Tuning a nanobody against an actinomycete nitroreductase

The site on this nitroreductase from Actinomycetes mixes aromatic and aliphatic side chains with charged arginines and glutamates, spread over helices, strands and loops. A binder has to cover the oily surface without stranding polar groups away from water or a partner. All structures and binding effects described here come from prediction rather than measurement.

The target sequence is: MTSIGARALRTRWFVRSPIPLFRAGLGFLFGGRLLLLQHTGRKSGEPRYVALETVERPDLNRVIIASGFGRSSQWFRNLQADPRCRVWIGFDRDRPATARVLTPQESVAVLDRYRREHPKAYAELAGVIEESTGLPIDQIPYLELTLDR

The starting nanobody is: QVQLQESGGGLVQAGDSLRLSCAASGRTSRTYGMGWFRQAPGKEREFVAGILLSVGLTHYADFVKGRFTISRDNVKNTVYLQMNSLKPEDTAVYYCAAIILPGDADGDNYLAYWGQGTQVTVSS

Here is the predicted structure of the unmutated complex.
Amino acid sequence: MTSIGARALRTRWFVRSPIPLFRAGLGFLFGGRLLLLQHTGRKSGEPRYVALETVERPDLNRVIIASGFGRSSQWFRNLQADPRCRVWIGFDRDRPATARVLTPQESVAVLDRYRREHPKAYAELAGVIEESTGLPIDQIPYLELTLDR
Amino acid sequence: QVQLQESGGGLVQAGDSLRLSCAASGRTSRTYGMGWFRQAPGKEREFVAGILLSVGLTHYADFVKGRFTISRDNVKNTVYLQMNSLKPEDTAVYYCAAIILPGDADGDNYLAYWGQGTQVTVSS
């Protein structure tokens, strides 16, 4: 039995447990494959946190992420309303950043590099995205987080 | 897809121990965590124990406190559940789950792949 959207399971520990580790400065344990994003709730104005996988890290101050559940995800909608955010990745802690939605051409370039460099991981990501959204991997939003300072 | 194979179940007496194994194969590169869940007849599937594969952080349901230990072998892509001091109320089908970290809204959604389960029966 394979399932998607396991909200019916009574444990949120798997989703939420990385947050306190990142906030305590232990994010380096995830080796840059996982980052913590602080974004602003568009209705509440309150800080909200989500742990996300890194698609690509072009350099020390830029990180590419994807909205794996599509345009309906709350963190994506919050970044559209206010692109200012904060990032924990590797040894970087609480870095201010700005989000930008990639153009279709930029997204294709990222995906072409990802496919060439990590063909197995690409196939797995495409499968996860299709299961979660019903969309091809190139039809979900990709964002660049530019870290300040 | 991730394929999961549980093993180690069986019939034992109250107070005995069992060790369950769950081997993961296939597309394992995105597996963020693994866990054990159980389902007794007529009841909903419930969480037993979980582990984050990269850091080894563990968590247990309140009812198994002190009796069960989850562990991992990342080289073999296998997790184990050591079950000590078994009680008849531990009787259930035990399912392994592989957790893919979703980059989803509100941070509470995740995708899981499930094994077919292994029966544990504890007689008094």

Numbering runs sequentially along each chain and follows no antibody scheme. Each mutant is built on, and compared with, the best design so far, called the parent sequence. Mutations are always in the binder.

The S29→E/G35→I/L101→T/Y110→M mutant is predicted to bind far worse than the parent sequence. In the parent, CDR1 residue S29 hydrogen-bonds to target E124, and CDR3 residue Y110 rests on target A6 and V15, while G35 and L101 make little contact. The mutant has no reliable pose. A glutamate facing E124 could be repelled, but the mutations cannot be judged separately.

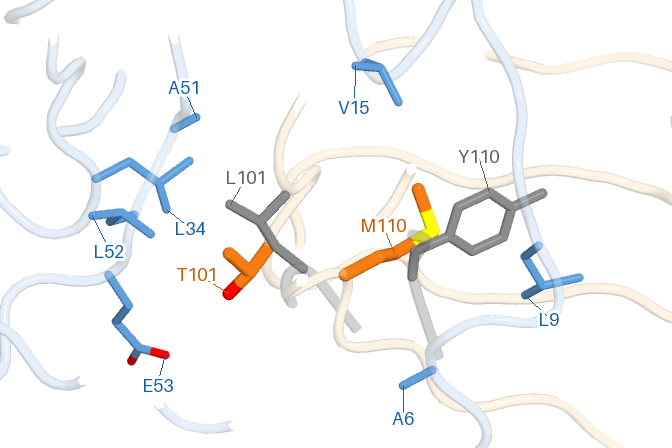
Y110→M and L101→T near target A6, V15 and E53, with old side chains gray, new ones orange and target residues blue. Only one of the repeated predictions is pictured each time, with dashes for its possible hydrogen bonds; only those that persist from model to model count as bonds in the text.

The binder is altered by N109→K, and its predicted grip tightens. This CDR3 position lies against target F69 both before and after, while framework F37 loses contact with target T11. Lysine's long carbon chain may suit an aromatic ring, though the contacts do not explain the gain. K109 is carried forward.

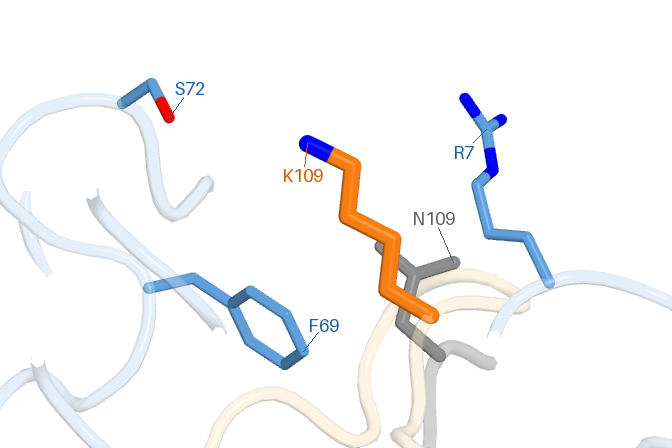
N109→K beside target F69 and S72.

Y110→Q weakens predicted affinity. In this parent, the tyrosine hydrogen-bonds to the backbone of target T11 and covers T11 and V15. Glutamine touches target L9 instead, and binder P102 leaves target F69. The lost ring and hydrogen bond probably matter in this setting.

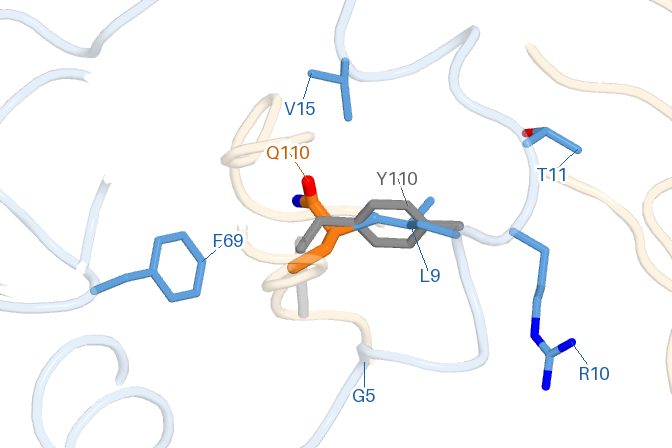
Y110→Q among target L9, T11 and V15.

The L57→S mutant looks like a much worse binder in the model. CDR2 residue L57 sits against target W13, and with serine no dependable pose emerges. A small hydroxyl side chain is probably a poor substitute for leucine against the broad indole ring.

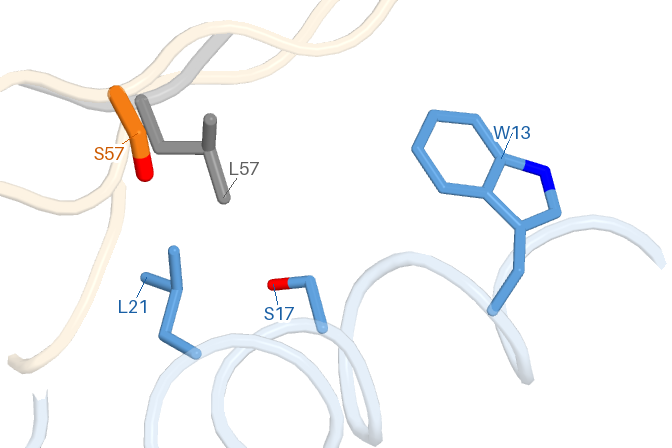
L57→S near target W13, S17 and L21.

With Y32→F, the modelled grip loosens. The CDR1 tyrosine contacts target F14 and P18 and hydrogen-bonds to the F14 backbone. Phenylalanine keeps P18 and reaches target L34, but loses F14 and the bond. Since only a hydroxyl is removed, that group appears to anchor the ring.

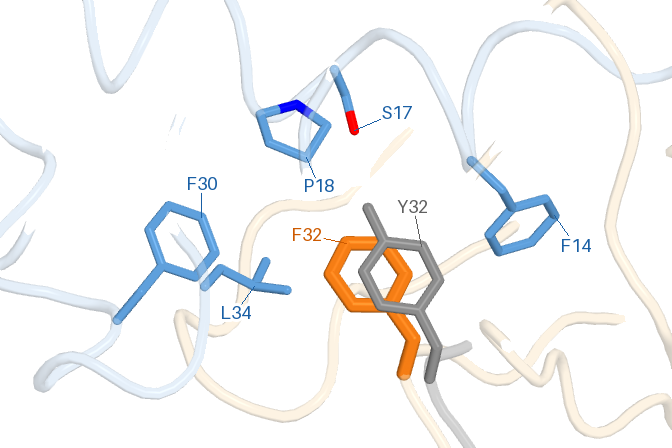
Y32→F among target F14, P18 and L34.

V55→I/A105→L/Y110→Q/A112→D improves predicted affinity. In CDR2, I55 keeps valine's contacts with target L29 and F30. In CDR3, L105 retains target V15 and adds both packing and a backbone-to-backbone hydrogen bond with A51, on a target strand. Q110 now hydrogen-bonds to target T11 and stays on V15, while position 112 remains peripheral. L105 is a plausible contributor, but none can be credited alone. All four are kept, including the glutamine that was unfavorable by itself.

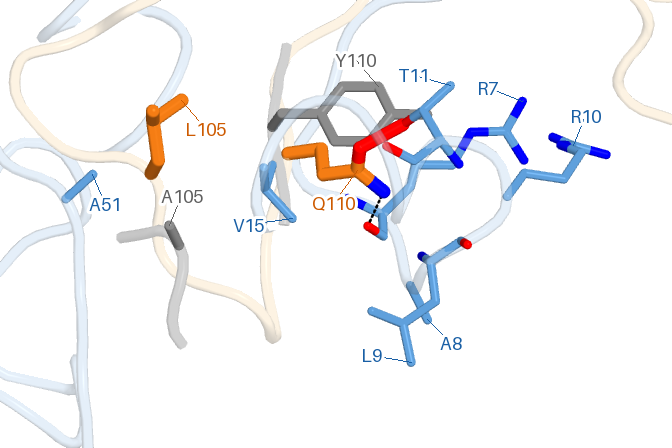
Y110→Q and A105→L with target T11, V15 and A51.

The R30→Y/L101→D/D112→T/Y113→T mutant is expected to bind far worse than its parent, and no trustworthy pose is found. CDR1 residue R30 had formed a salt bridge with target E53, L101 had leaned on that same glutamate, and Y113 had hydrogen-bonded to target E131. Removing a positive charge and adding a negative one near E53 is a likely liability, though the effects are entangled.

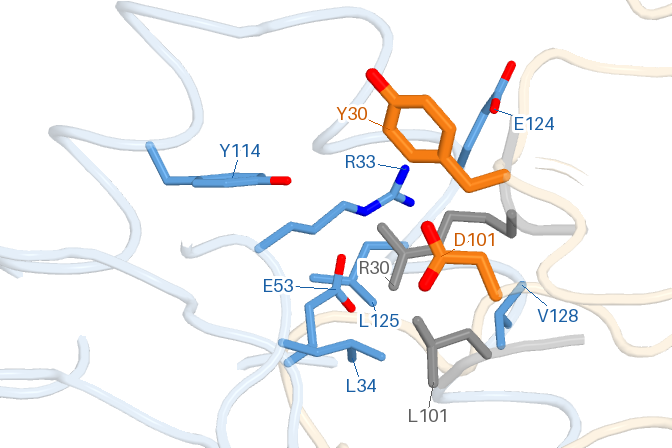
R30→Y and L101→D laid onto the parent's pose, near target E53, E124 and L125.

Changing binder L52→I leaves the predicted grip about as it was. This CDR2 leucine touches target W13 and F14, whereas isoleucine touches only W13. Either aliphatic shape seems adequate, and the parent keeps leucine.

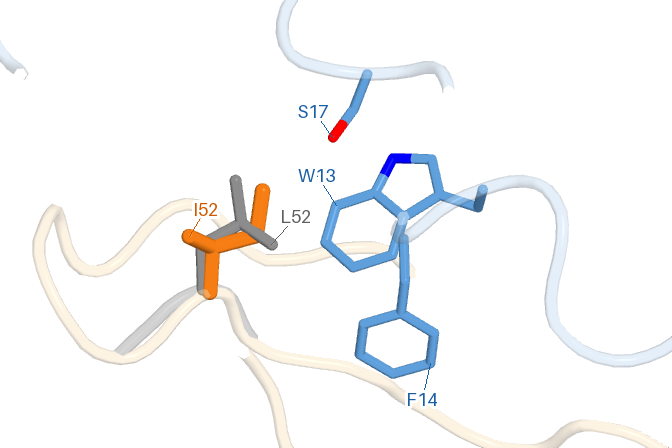
Binder L52→I beside target W13 and F14.

P102→E sharply weakens predicted affinity. The CDR3 proline fits against target G68, F69 and S132, and the glutamate mutant cannot be placed with confidence. The mutation may both relax the loop and push a charge onto a largely nonpolar patch.

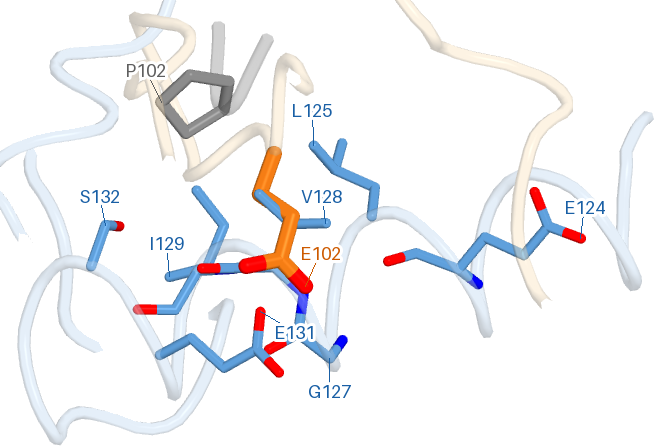
P102→E laid onto the parent's pose, near target V128, E131 and S132.

The L52→H/I55→L/G107→L/D112→E mutant looks far worse in the prediction, and its pose shifts. Binder H52 trades target W13 and F14 for V15, L55 stays on target L29 and F30, L107 meets target R12, and E112 remains marginal. Binder Y32 leaves target F14, and L57 leaves W13. Poorer coverage of these rings may be the cost, with no single mutation identifiable as the cause.

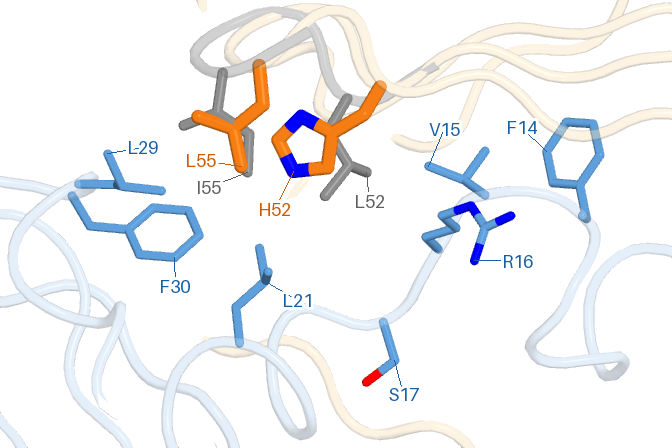
Binder I55→L and L52→H near target F14, V15, L29 and F30.

After G107→S, the computed grip is much looser. This CDR3 glycine only grazes target V15, and serine makes no lasting contact. Yet the pose moves, separating binder L52 from target W13, L101 from target E53 and P102 from target S132. The effect is probably indirect, through the shape of the loop.

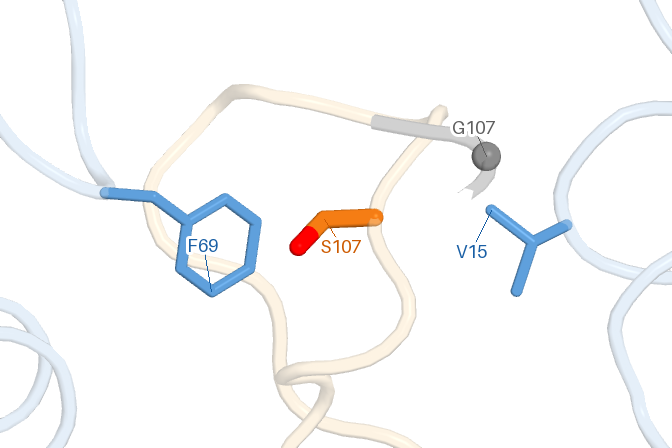
G107→S with target V15 and F69.

S54→I raises predicted affinity. The CDR2 serine hardly reaches target F30, whereas isoleucine nestles against target F30, R33 and L34, apparently covering an underused hydrophobic patch. The pose also adjusts: binder Y32 moves its hydrogen bond to the target V15 backbone, and framework F47 meets target W13 as binder L52 leaves it. I54 joins the parent sequence.

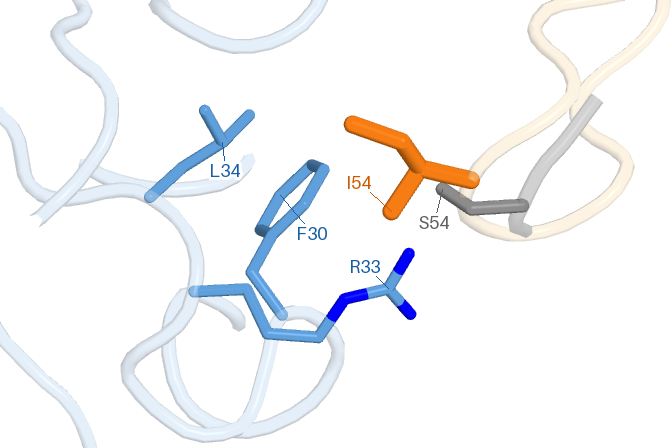
S54→I against target F30, R33 and L34.

The R30→H mutant is modelled as a far worse binder than the parent. Arginine bridges to target E53 and stretches along target E124, L125 and V128. Histidine hydrogen-bonds to E53 and the backbone of target A121, but loses the salt bridge and V128. Shorter and mostly neutral, it seems unable to replace arginine's charge and reach.

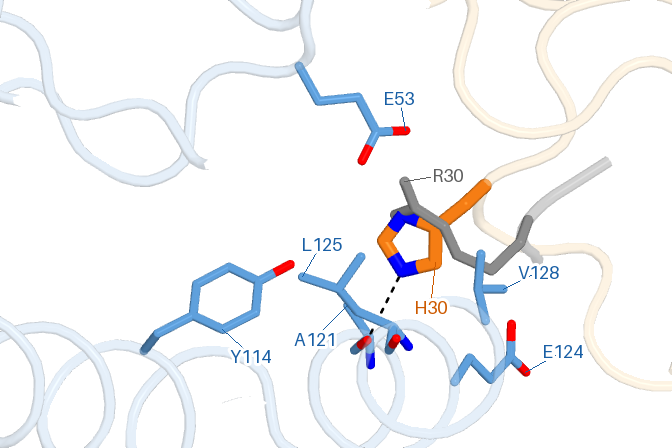
R30→H among target E53, A121, E124 and V128.

The binder is altered by P102→H/D104→N/G107→P/Y113→W, which loosens its predicted hold. In CDR3, H102 keeps target F69 and V128 but loses G68. N104 retains aspartate's packing without its hydrogen bonds to target S73 and W75. P107 gains target V15 and R16, while W113 gives up the bond to target E131. The pose shifts, and the lost hydrogen bonds may outweigh the new contacts.

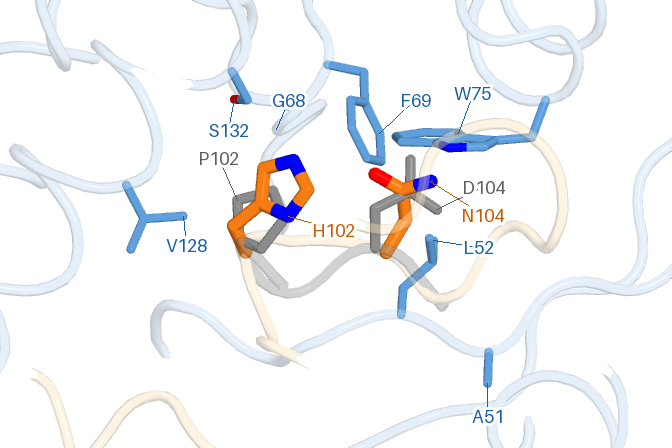
D104→N and P102→H near target G68, F69, W75 and V128.

D112→E greatly lowers predicted affinity. The CDR3 aspartate just brushes target T2, while the longer glutamate lies against target R7. Binder R27 even gains a salt bridge to target E131. These contacts do not account for the loss.

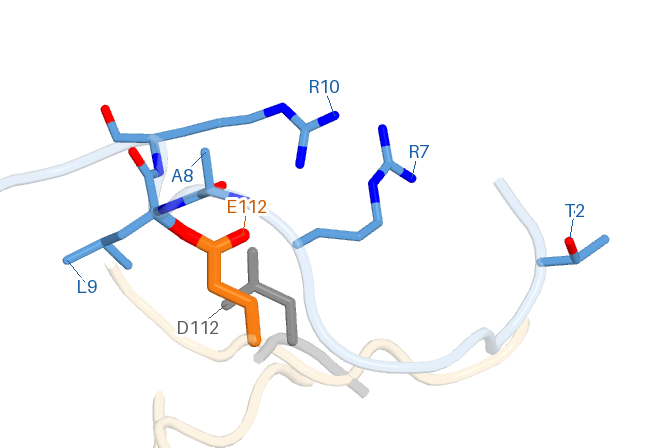
D112→E near target T2 and R7.

The R30→G/I99→L/P102→A/D104→N mutant is predicted to be a much poorer binder and has no reliable pose. It removes the salt bridge to target E53, reshapes the CDR3 side chain lying on target T11, F14 and V15, trims the contact with target F69, and neutralizes the partner of target S73 and W75. Any of these could contribute.

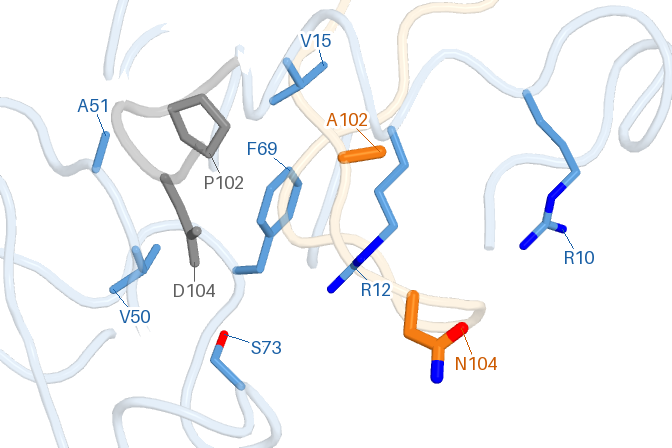
D104→N and P102→A laid onto the parent's pose, near target A51, F69 and S73.

The best design overall carries S54→I/V55→I/A105→L/N109→K/Y110→Q/A112→D. It is predicted to bind far better than the starting nanobody, with a confidently modelled interface.

Its sequence is: QVQLQESGGGLVQAGDSLRLSCAASGRTSRTYGMGWFRQAPGKEREFVAGILLIIGLTHYADFVKGRFTISRDNVKNTVYLQMNSLKPEDTAVYYCAAIILPGDLDGDKQLDYWGQGTQVTVSS

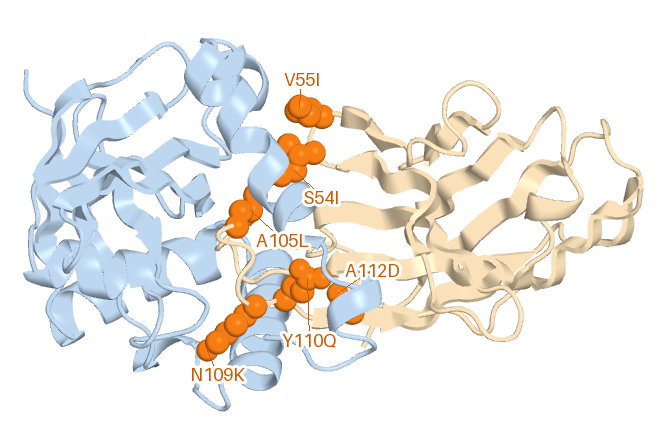
The final complex, with the target pale blue, the binder pale orange and side chains that differ from the start as orange spheres.

Against this target, the predictions favor hydrophobic coverage held in place by specific polar contacts. In CDR1, they favor a long, positive R30 facing target E53, and a tyrosine at 32 whose hydroxyl can reach the target backbone. In CDR2, they favor isoleucine at 54 on target F30 and L34, and leucine over serine at 57, although L57 has no steady contact in the final pose. Binder position 52 tolerates leucine or isoleucine.

In CDR3, the favored design sets P102 against target F69, L105 along the strand at target A51, and K109 beside F69. Its D104 bonds to target S73 and W75, and Y113 to target E131, though the mutations at 104, 105 and 113 are never tested alone. Glutamine at 110 appears acceptable only in the company of other changes.

The predictions disfavor glutamate at 102, histidine at 30 and removal of the Y32 hydroxyl. They also disfavor the seemingly mild G107→S and D112→E, so a position that scarcely touches the target should not be assumed free to change.